Side-chain swaps in a nanobody against a bacterial SCP orthologue domain

The target, an SCP orthologue domain-containing protein from Actinomycetota: MSPAHNNSDSVSKALDALDAGTQPDRTVLRDAVRALLTELSGRAPGRSVEVRIPPFGAIQCVPGPRHTRGTPPNVVETDPVTWLLVATGRLAWAEAVADGRLRASGIRTDLSEFLPLTPE

The starting binder, a 122-residue nanobody: QVQLVESGGGLVQPGGSLRLSCAASGFTGLPIGMGWYRQAPGKQRELVARFDLSGFIIYADSVKGRFTISGDNAKNTVYLQMNSLKPEDTAVYYCNAVTYSRRAKSRVISYWGQGTQVTVSS

In silico complex, binder last:
């Protein structure tokens, strides 16, 4: 078996649990969150935006200049379930931001152009 | 029918405390988060505190260490204990709940209470 885990397996299992009206197992949710973060960093490689999904992980992404000293950092932060839903197209990016479930602070932290990361 | 009923707002002096409560009922989808937002006059609504299905809690930086969110999943109730209140905390505080259902027209639905006024004034 390859060392890289197939993100569609964990993501599909997490979505199946939510779709059945149940909480995904913690390990399945962790793996799905991390797989989607890895996919984002591959699609938009760079270090200009940090995406944080505590407690399961964080990555840097998006081409462009690094954070300049004396300016606010570019950060996207949300919880694992919100990340799962946004990254898979079940919740619109703009809706998550408007409702305060996803925090996007700093310049050019709108990542909607890279989403969804998986087909539904 | 979904109902979110807030209570506990009022007028308090700086340095005082208030405890907000929100009782939720009538959900048909999976509850994936509950919390509190606030809106001061002339400002956009902002997150104060929420927890999600996984039990993780997020606080706004401006309230960390002073406010505590807690919940009782058996009663579908969420509380906000607000200590060391400042005039800047003056706002309408709204309870929020979010549900997920694959089969709904909108898969994620956000519900809001009517709001409860908190006024911090000397």

The site on the target took in a helix bearing L18 and D19, the G21 to P24 loop after it, and a hydrophobic patch at V81, L85 and L91. Around these lay the charged D79, R90, D99, R101 and R103. Numbering is sequential along each chain, not by an antibody scheme, and every swap is in the binder. However plausible, the structures and binding effects described here were computed, not measured.

Trial 1. L30S+D52R altered CDR1 and CDR2. L30 had rested on target L18 and G21, while D52 lay against target D79, acid beside acid. The pair was predicted to be severely damaging, with no reliable binding pose, and was dropped. Reversing the charge looked sensible, but there may have been no room for a long side chain at 52. The serine could also have been responsible.

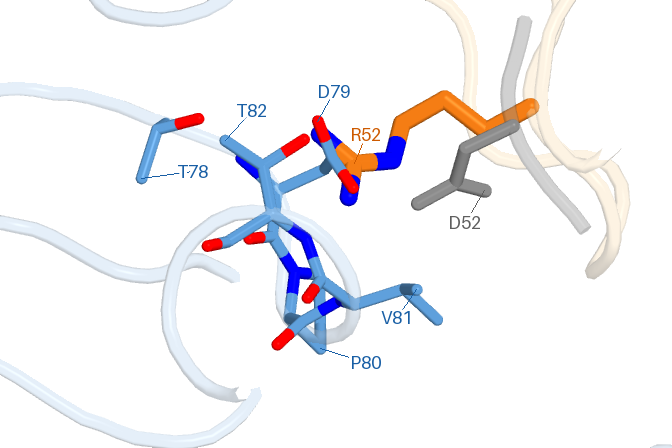
D52R near target D79, P80 and V81, with the variant laid onto the earlier pose, the old side chain gray, the new one orange and target residues blue. Only one of the repeated predictions is pictured each time, with dashes for its possible hydrogen bonds; the text goes by what most predictions agree on, which may be fewer bonds.

Trial 2. R50D+I58M fell within CDR2. R50 had formed a salt bridge with target D79, hydrogen-bonded to the backbone of target G100 and R101, and packed against R101. I58 only grazed target D79 and R103. The variant was expected to be a far weaker binder and could not be placed with confidence. Aspartate at 50 probably fell short of the backbone partners and repelled D79, although the methionine was not tested alone.

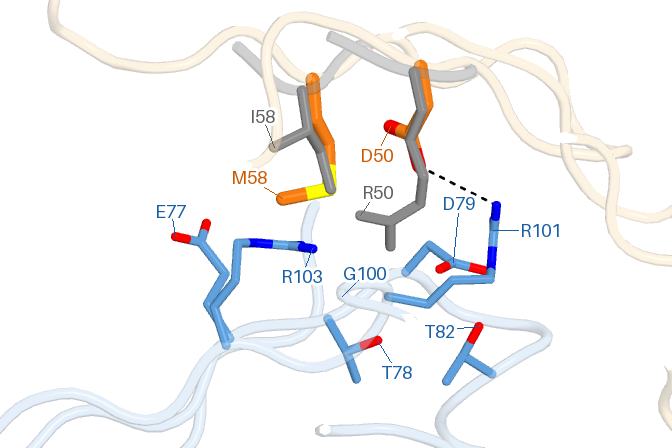
R50D and I58M with target D79, G100, R101 and R103.

Trial 3. I32T+L53S put small polar residues in CDR1 and CDR2. Both old side chains had touched target V81, and L53 also met target Q23. A weaker binder was predicted, so the starting design stayed. T32 now touched target L18, and S53 made a backbone hydrogen bond to Q23, while binder R50 lost its bond to the target R101 backbone. The smaller side chains presumably buried less hydrophobic surface.

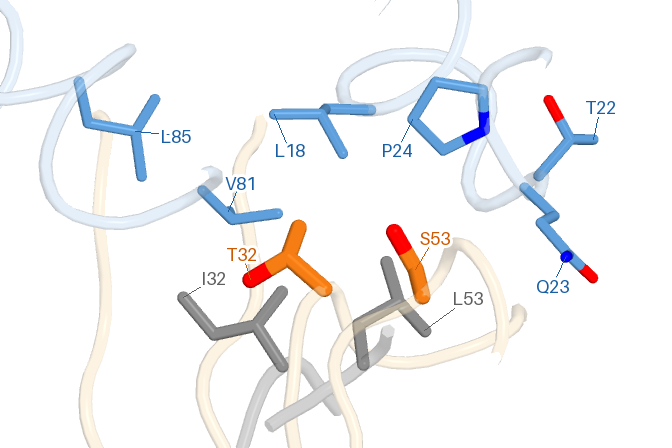
L53S and I32T among target L18, Q23 and V81.

Trial 4. F56Y+V98F+V108A spanned CDR2 and CDR3. Binder F56 had brushed target P54 and P55, V98 lay on target R101, and V108 on target L91. Together they were predicted to be damaging and were discarded. Y56 settled on P55, F98 added target L85 and L91, and A108 kept L91 while pairing its backbone with that of target R90. Binder Y100 lost its hydrogen bond to target D19, but with so much gained, the contacts did not clearly explain the result.

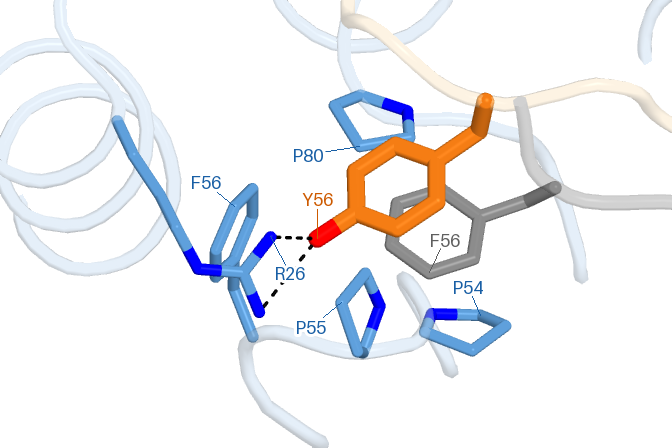
Binder F56Y beside target P54, P55 and F56.

Trial 5. D52E+F56I+Y100W combined the acid next to target D79, the lightly engaged binder F56, and a CDR3 tyrosine. Y100 had packed among target L18, D19, L85 and R90, hydrogen-bonding to D19 and R90. The prediction was for a much weaker binder, without a dependable pose. Tryptophan lacks the hydroxyl and may have overfilled that niche, though the longer acid at 52 was another suspect.

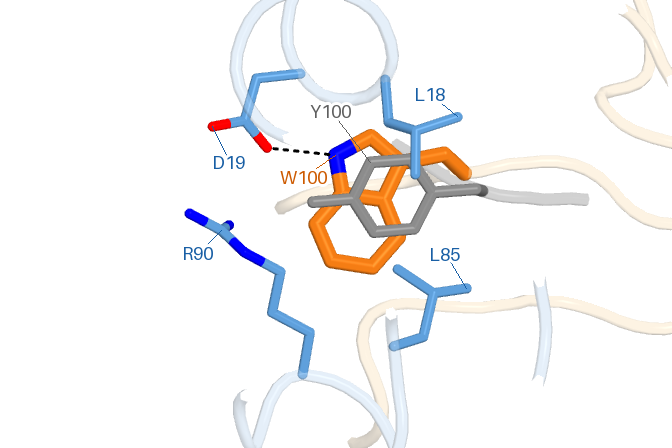
Y100W amid target L18, D19, L85 and R90.

Trial 6. I58D+R103Y changed two peripheral positions. I58 had been in faint contact with target D79 and R103, and the binder's own R103, in CDR3, had no lasting partner. This combination was predicted to be advantageous and became the best design so far. D58 formed a salt bridge with target R103, despite lying near target E77, while Y103 stayed unengaged. The bridge was the likeliest cause, but shedding a positive charge may also have suited this arginine-rich surface.

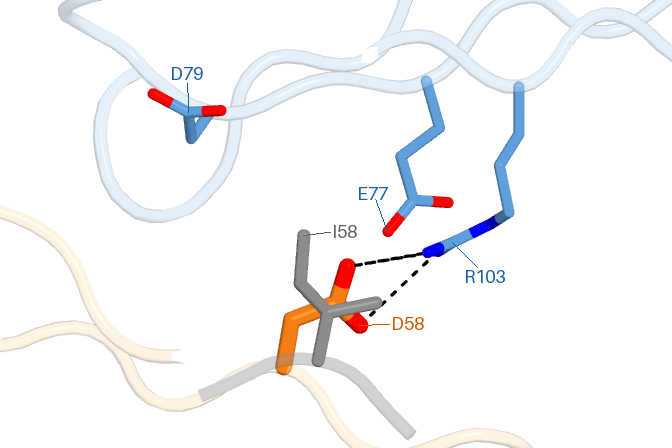
I58D with target E77, D79 and R103.

Trial 7. I32W+D52Y introduced aromatic rings where I32 had met target V81 and D52 had met target D79. The swaps were predicted to be highly damaging, and no credible pose emerged. Either ring could have crowded the surface around V81. Arginine, glutamate and tyrosine at 52 had now all accompanied loss of the pose, suggesting a size limit, although none came alone.

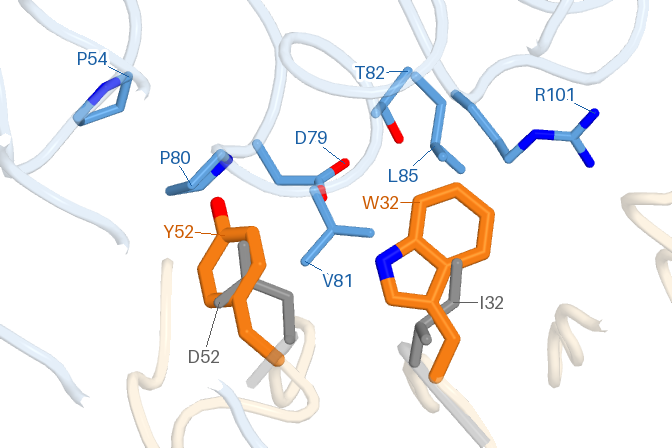
I32W and D52Y near target D79, P80, V81 and L85.

Trial 8. S54L+R102L placed leucines in CDR2 and CDR3. S54 had made a backbone hydrogen bond to target R26 and touched target F56, while R102 lay against target D19. The pair was predicted to be tolerated, with no real gain, and was not kept. L54 packed against target Q23, L29 and F56 but gave up the hydrogen bond, and L102 still touched D19. Added packing may simply have offset lost polar interactions.

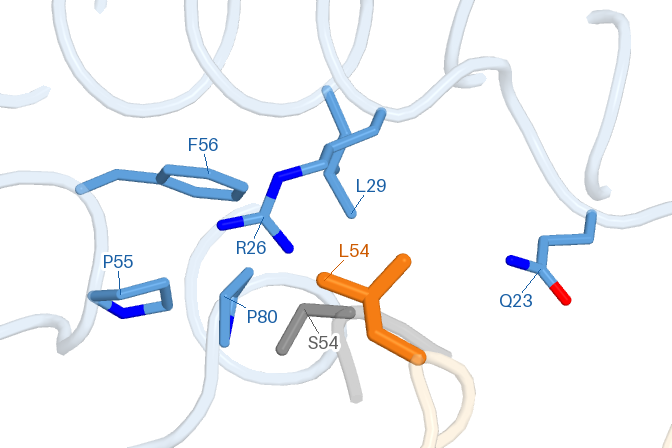
S54L with target Q23, R26, L29 and F56.

Trial 9. R50D+Y100L replaced two heavily engaged residues. R50 had been bonded to the target G100 and R101 backbone, and Y100 had covered target L18, D19 and L85 while hydrogen-bonding to D19 and R90. A far weaker binder was expected, and its placement was uncertain. Neither new side chain was likely to reproduce those bonds, but R50D had already appeared in a similar loss, so the leucine's share was unknown.

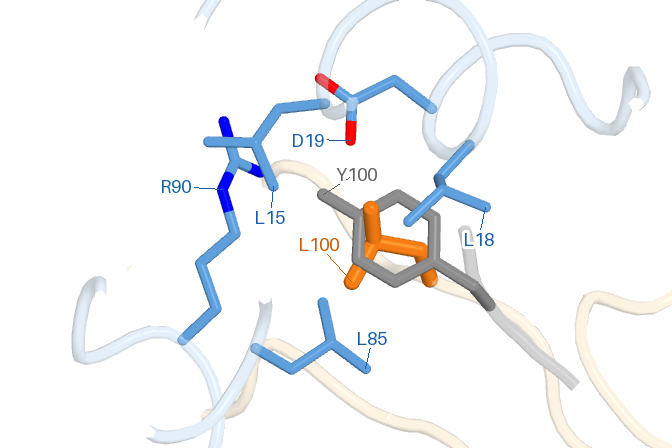
Y100L among target L18, D19, L85 and R90.

Trial 10. L30P+L53I+S110N involved all three CDRs. L30 had lain on target G21 and T22. L53 had touched target Q23 and V81, with a backbone hydrogen bond to Q23, and S110 had skimmed target D99 and R101. The variant was expected to be a stronger binder and was carried forward. The pose shifted, leaving P30 just touching G21, I53 lying along G21 to Q23, and N110 hydrogen-bonded to R101. Binder Y37 regained a bond to the D99 backbone that it had lost in trial 6, while binder I32 left V81. The gain probably reflected this reseating as a whole.

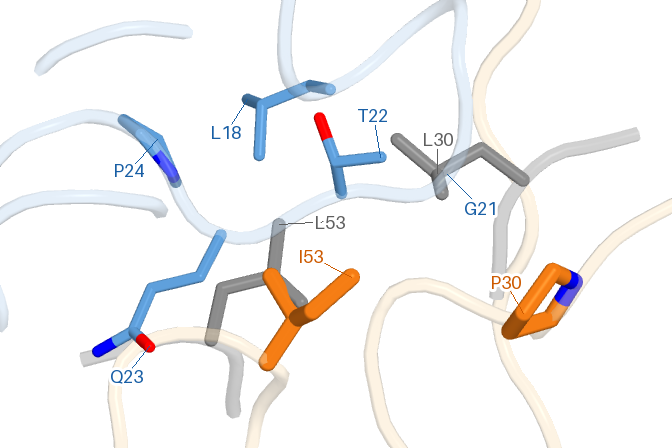
L53I and L30P along target G21, T22 and Q23, with the previous binder laid onto the variant's pose.

Trial 11. I57T+R107Y paired a CDR2 residue that had no consistent target contact with a CDR3 arginine pressed against target R90. The change was predicted to be advantageous, giving a new best design so far. Y107 still packed on R90, T57 remained free, and framework L47 of the binder picked up target G100. Tyrosine plausibly removed the repulsion between arginines while keeping a broad face against R90, though the threonine may have contributed.

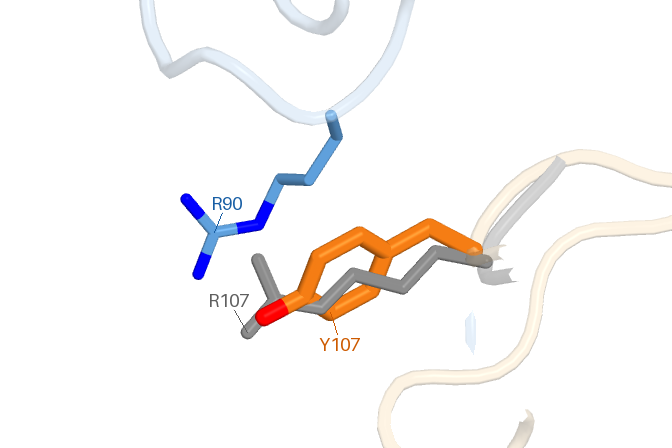
R107Y against target R90.

Trial 12. Y59P+S101N concerned two marginal contacts, CDR2 Y59 with target R103 and CDR3 S101 with target D19. The result was expected to be a weaker binder and was set aside. P59 lost touch with the target, and N101 remained marginal. Binder N110 gained a hydrogen bond to target D99, while binder L47 left target G100. These small changes explained little, but proline may have disturbed the strand carrying binder D58.

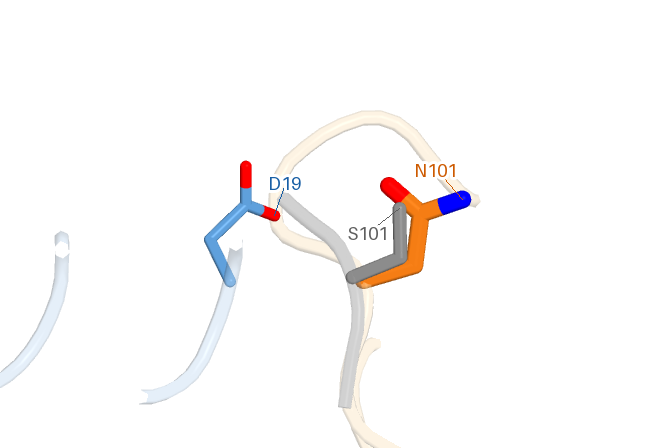
S101N beside target D19.

Trial 13. Y107P+I109T lay within CDR3, where Y107 had rested on target R90 and I109 had no regular partner. The predicted effect was strongly damaging, although a pose survived. P107 scarcely reached R90, T109 stayed unengaged, and binder R102 moved close to R90, positive against positive. Binder I32 and I53 also lost target L18 and G21, respectively. Losing the ring, and perhaps distorting the loop, seemed the likeliest explanation.

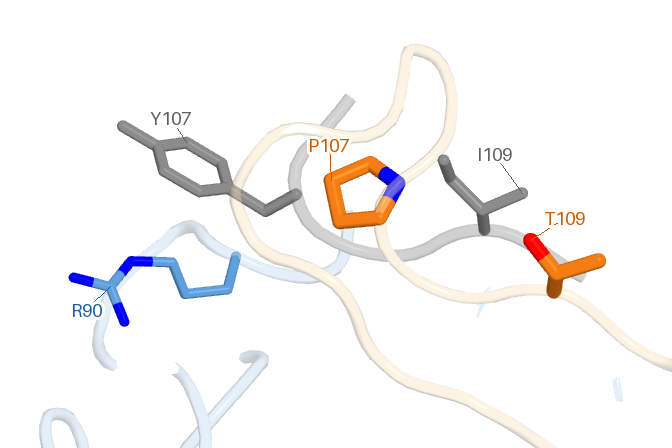
Y107P and I109T near target R90.

Trial 14. R50Y+V108L exchanged the arginine linking target D79 to the R101 backbone, and the valine seated on target L85 and L91. The variant was expected to be a much weaker binder, with no trustworthy pose. Tyrosine could not supply the salt bridge, which may have been enough to account for this, so the effect of leucine at 108 remained open.

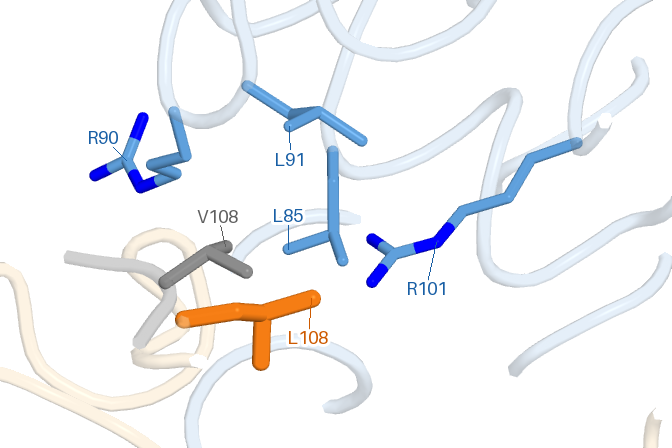
V108L near target L85, R90, L91 and R101, with the variant laid onto the earlier pose.

Trial 15. R50S+Y107N put smaller polar side chains at the same D79 and R101 contact and at the ring covering target R90. The swaps were predicted to be severely damaging, again leaving no convincing pose. Serine was probably too short to bridge anything, and asparagine offered R90 little surface. Every replacement of R50 had coincided with loss of the pose, though always alongside another swap.

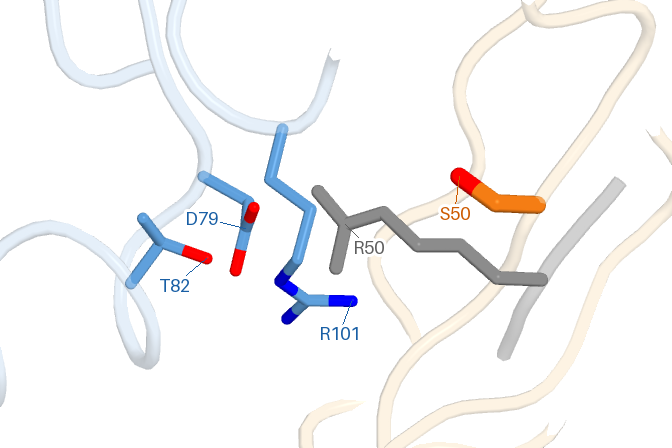
R50S near target D79, T82 and R101.

The overall best came from trial 11 and carried L30P+L53I+I57T+I58D+R103Y+R107Y+S110N. It was expected to be a far stronger binder than the start, with a confidently modelled interface.

Its sequence: QVQLVESGGGLVQPGGSLRLSCAASGFTGPPIGMGWYRQAPGKQRELVARFDISGFTDYADSVKGRFTISGDNAKNTVYLQMNSLKPEDTAVYYCNAVTYSRYAKSYVINYWGQGTQVTVSS

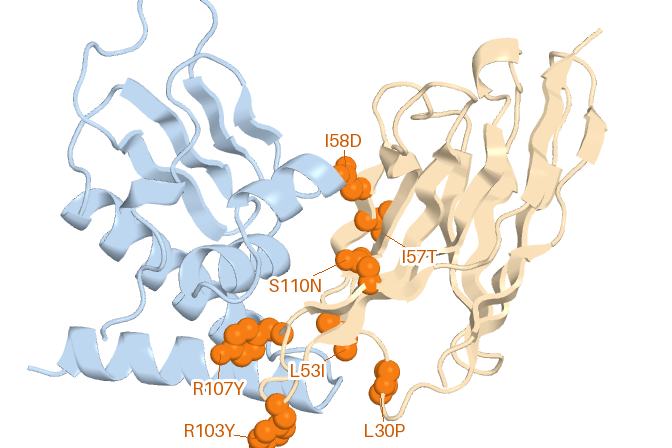
The final complex, with the target pale blue, the binder pale orange and the side chains that differ from the start as orange spheres.

For this target, the predictions favored two anchors on the binder: an arginine at 50, linking target D79 to the R101 backbone, and a tyrosine at 100, lying among target L18, D19, L85 and R90. They also favored meeting the target's arginines with an acid at 58 for R103, an aromatic ring at 107 for R90 and a neutral hydrogen-bonding residue at 110 for R101. Moderate hydrophobic side chains at 32, 53 and 108 suited target L18, the G21 to Q23 loop and the L85 and L91 patch, respectively. Binder R102 ended up salt-bridged to target D16 and D19, though leucine there had been tolerated in an earlier design.

The predictions argued against replacing either anchor, enlarging binder D52, putting small polar residues at 32 and 53 together, or placing proline at 59 or 107. Since every trial combined swaps, each of these preferences remained an inference.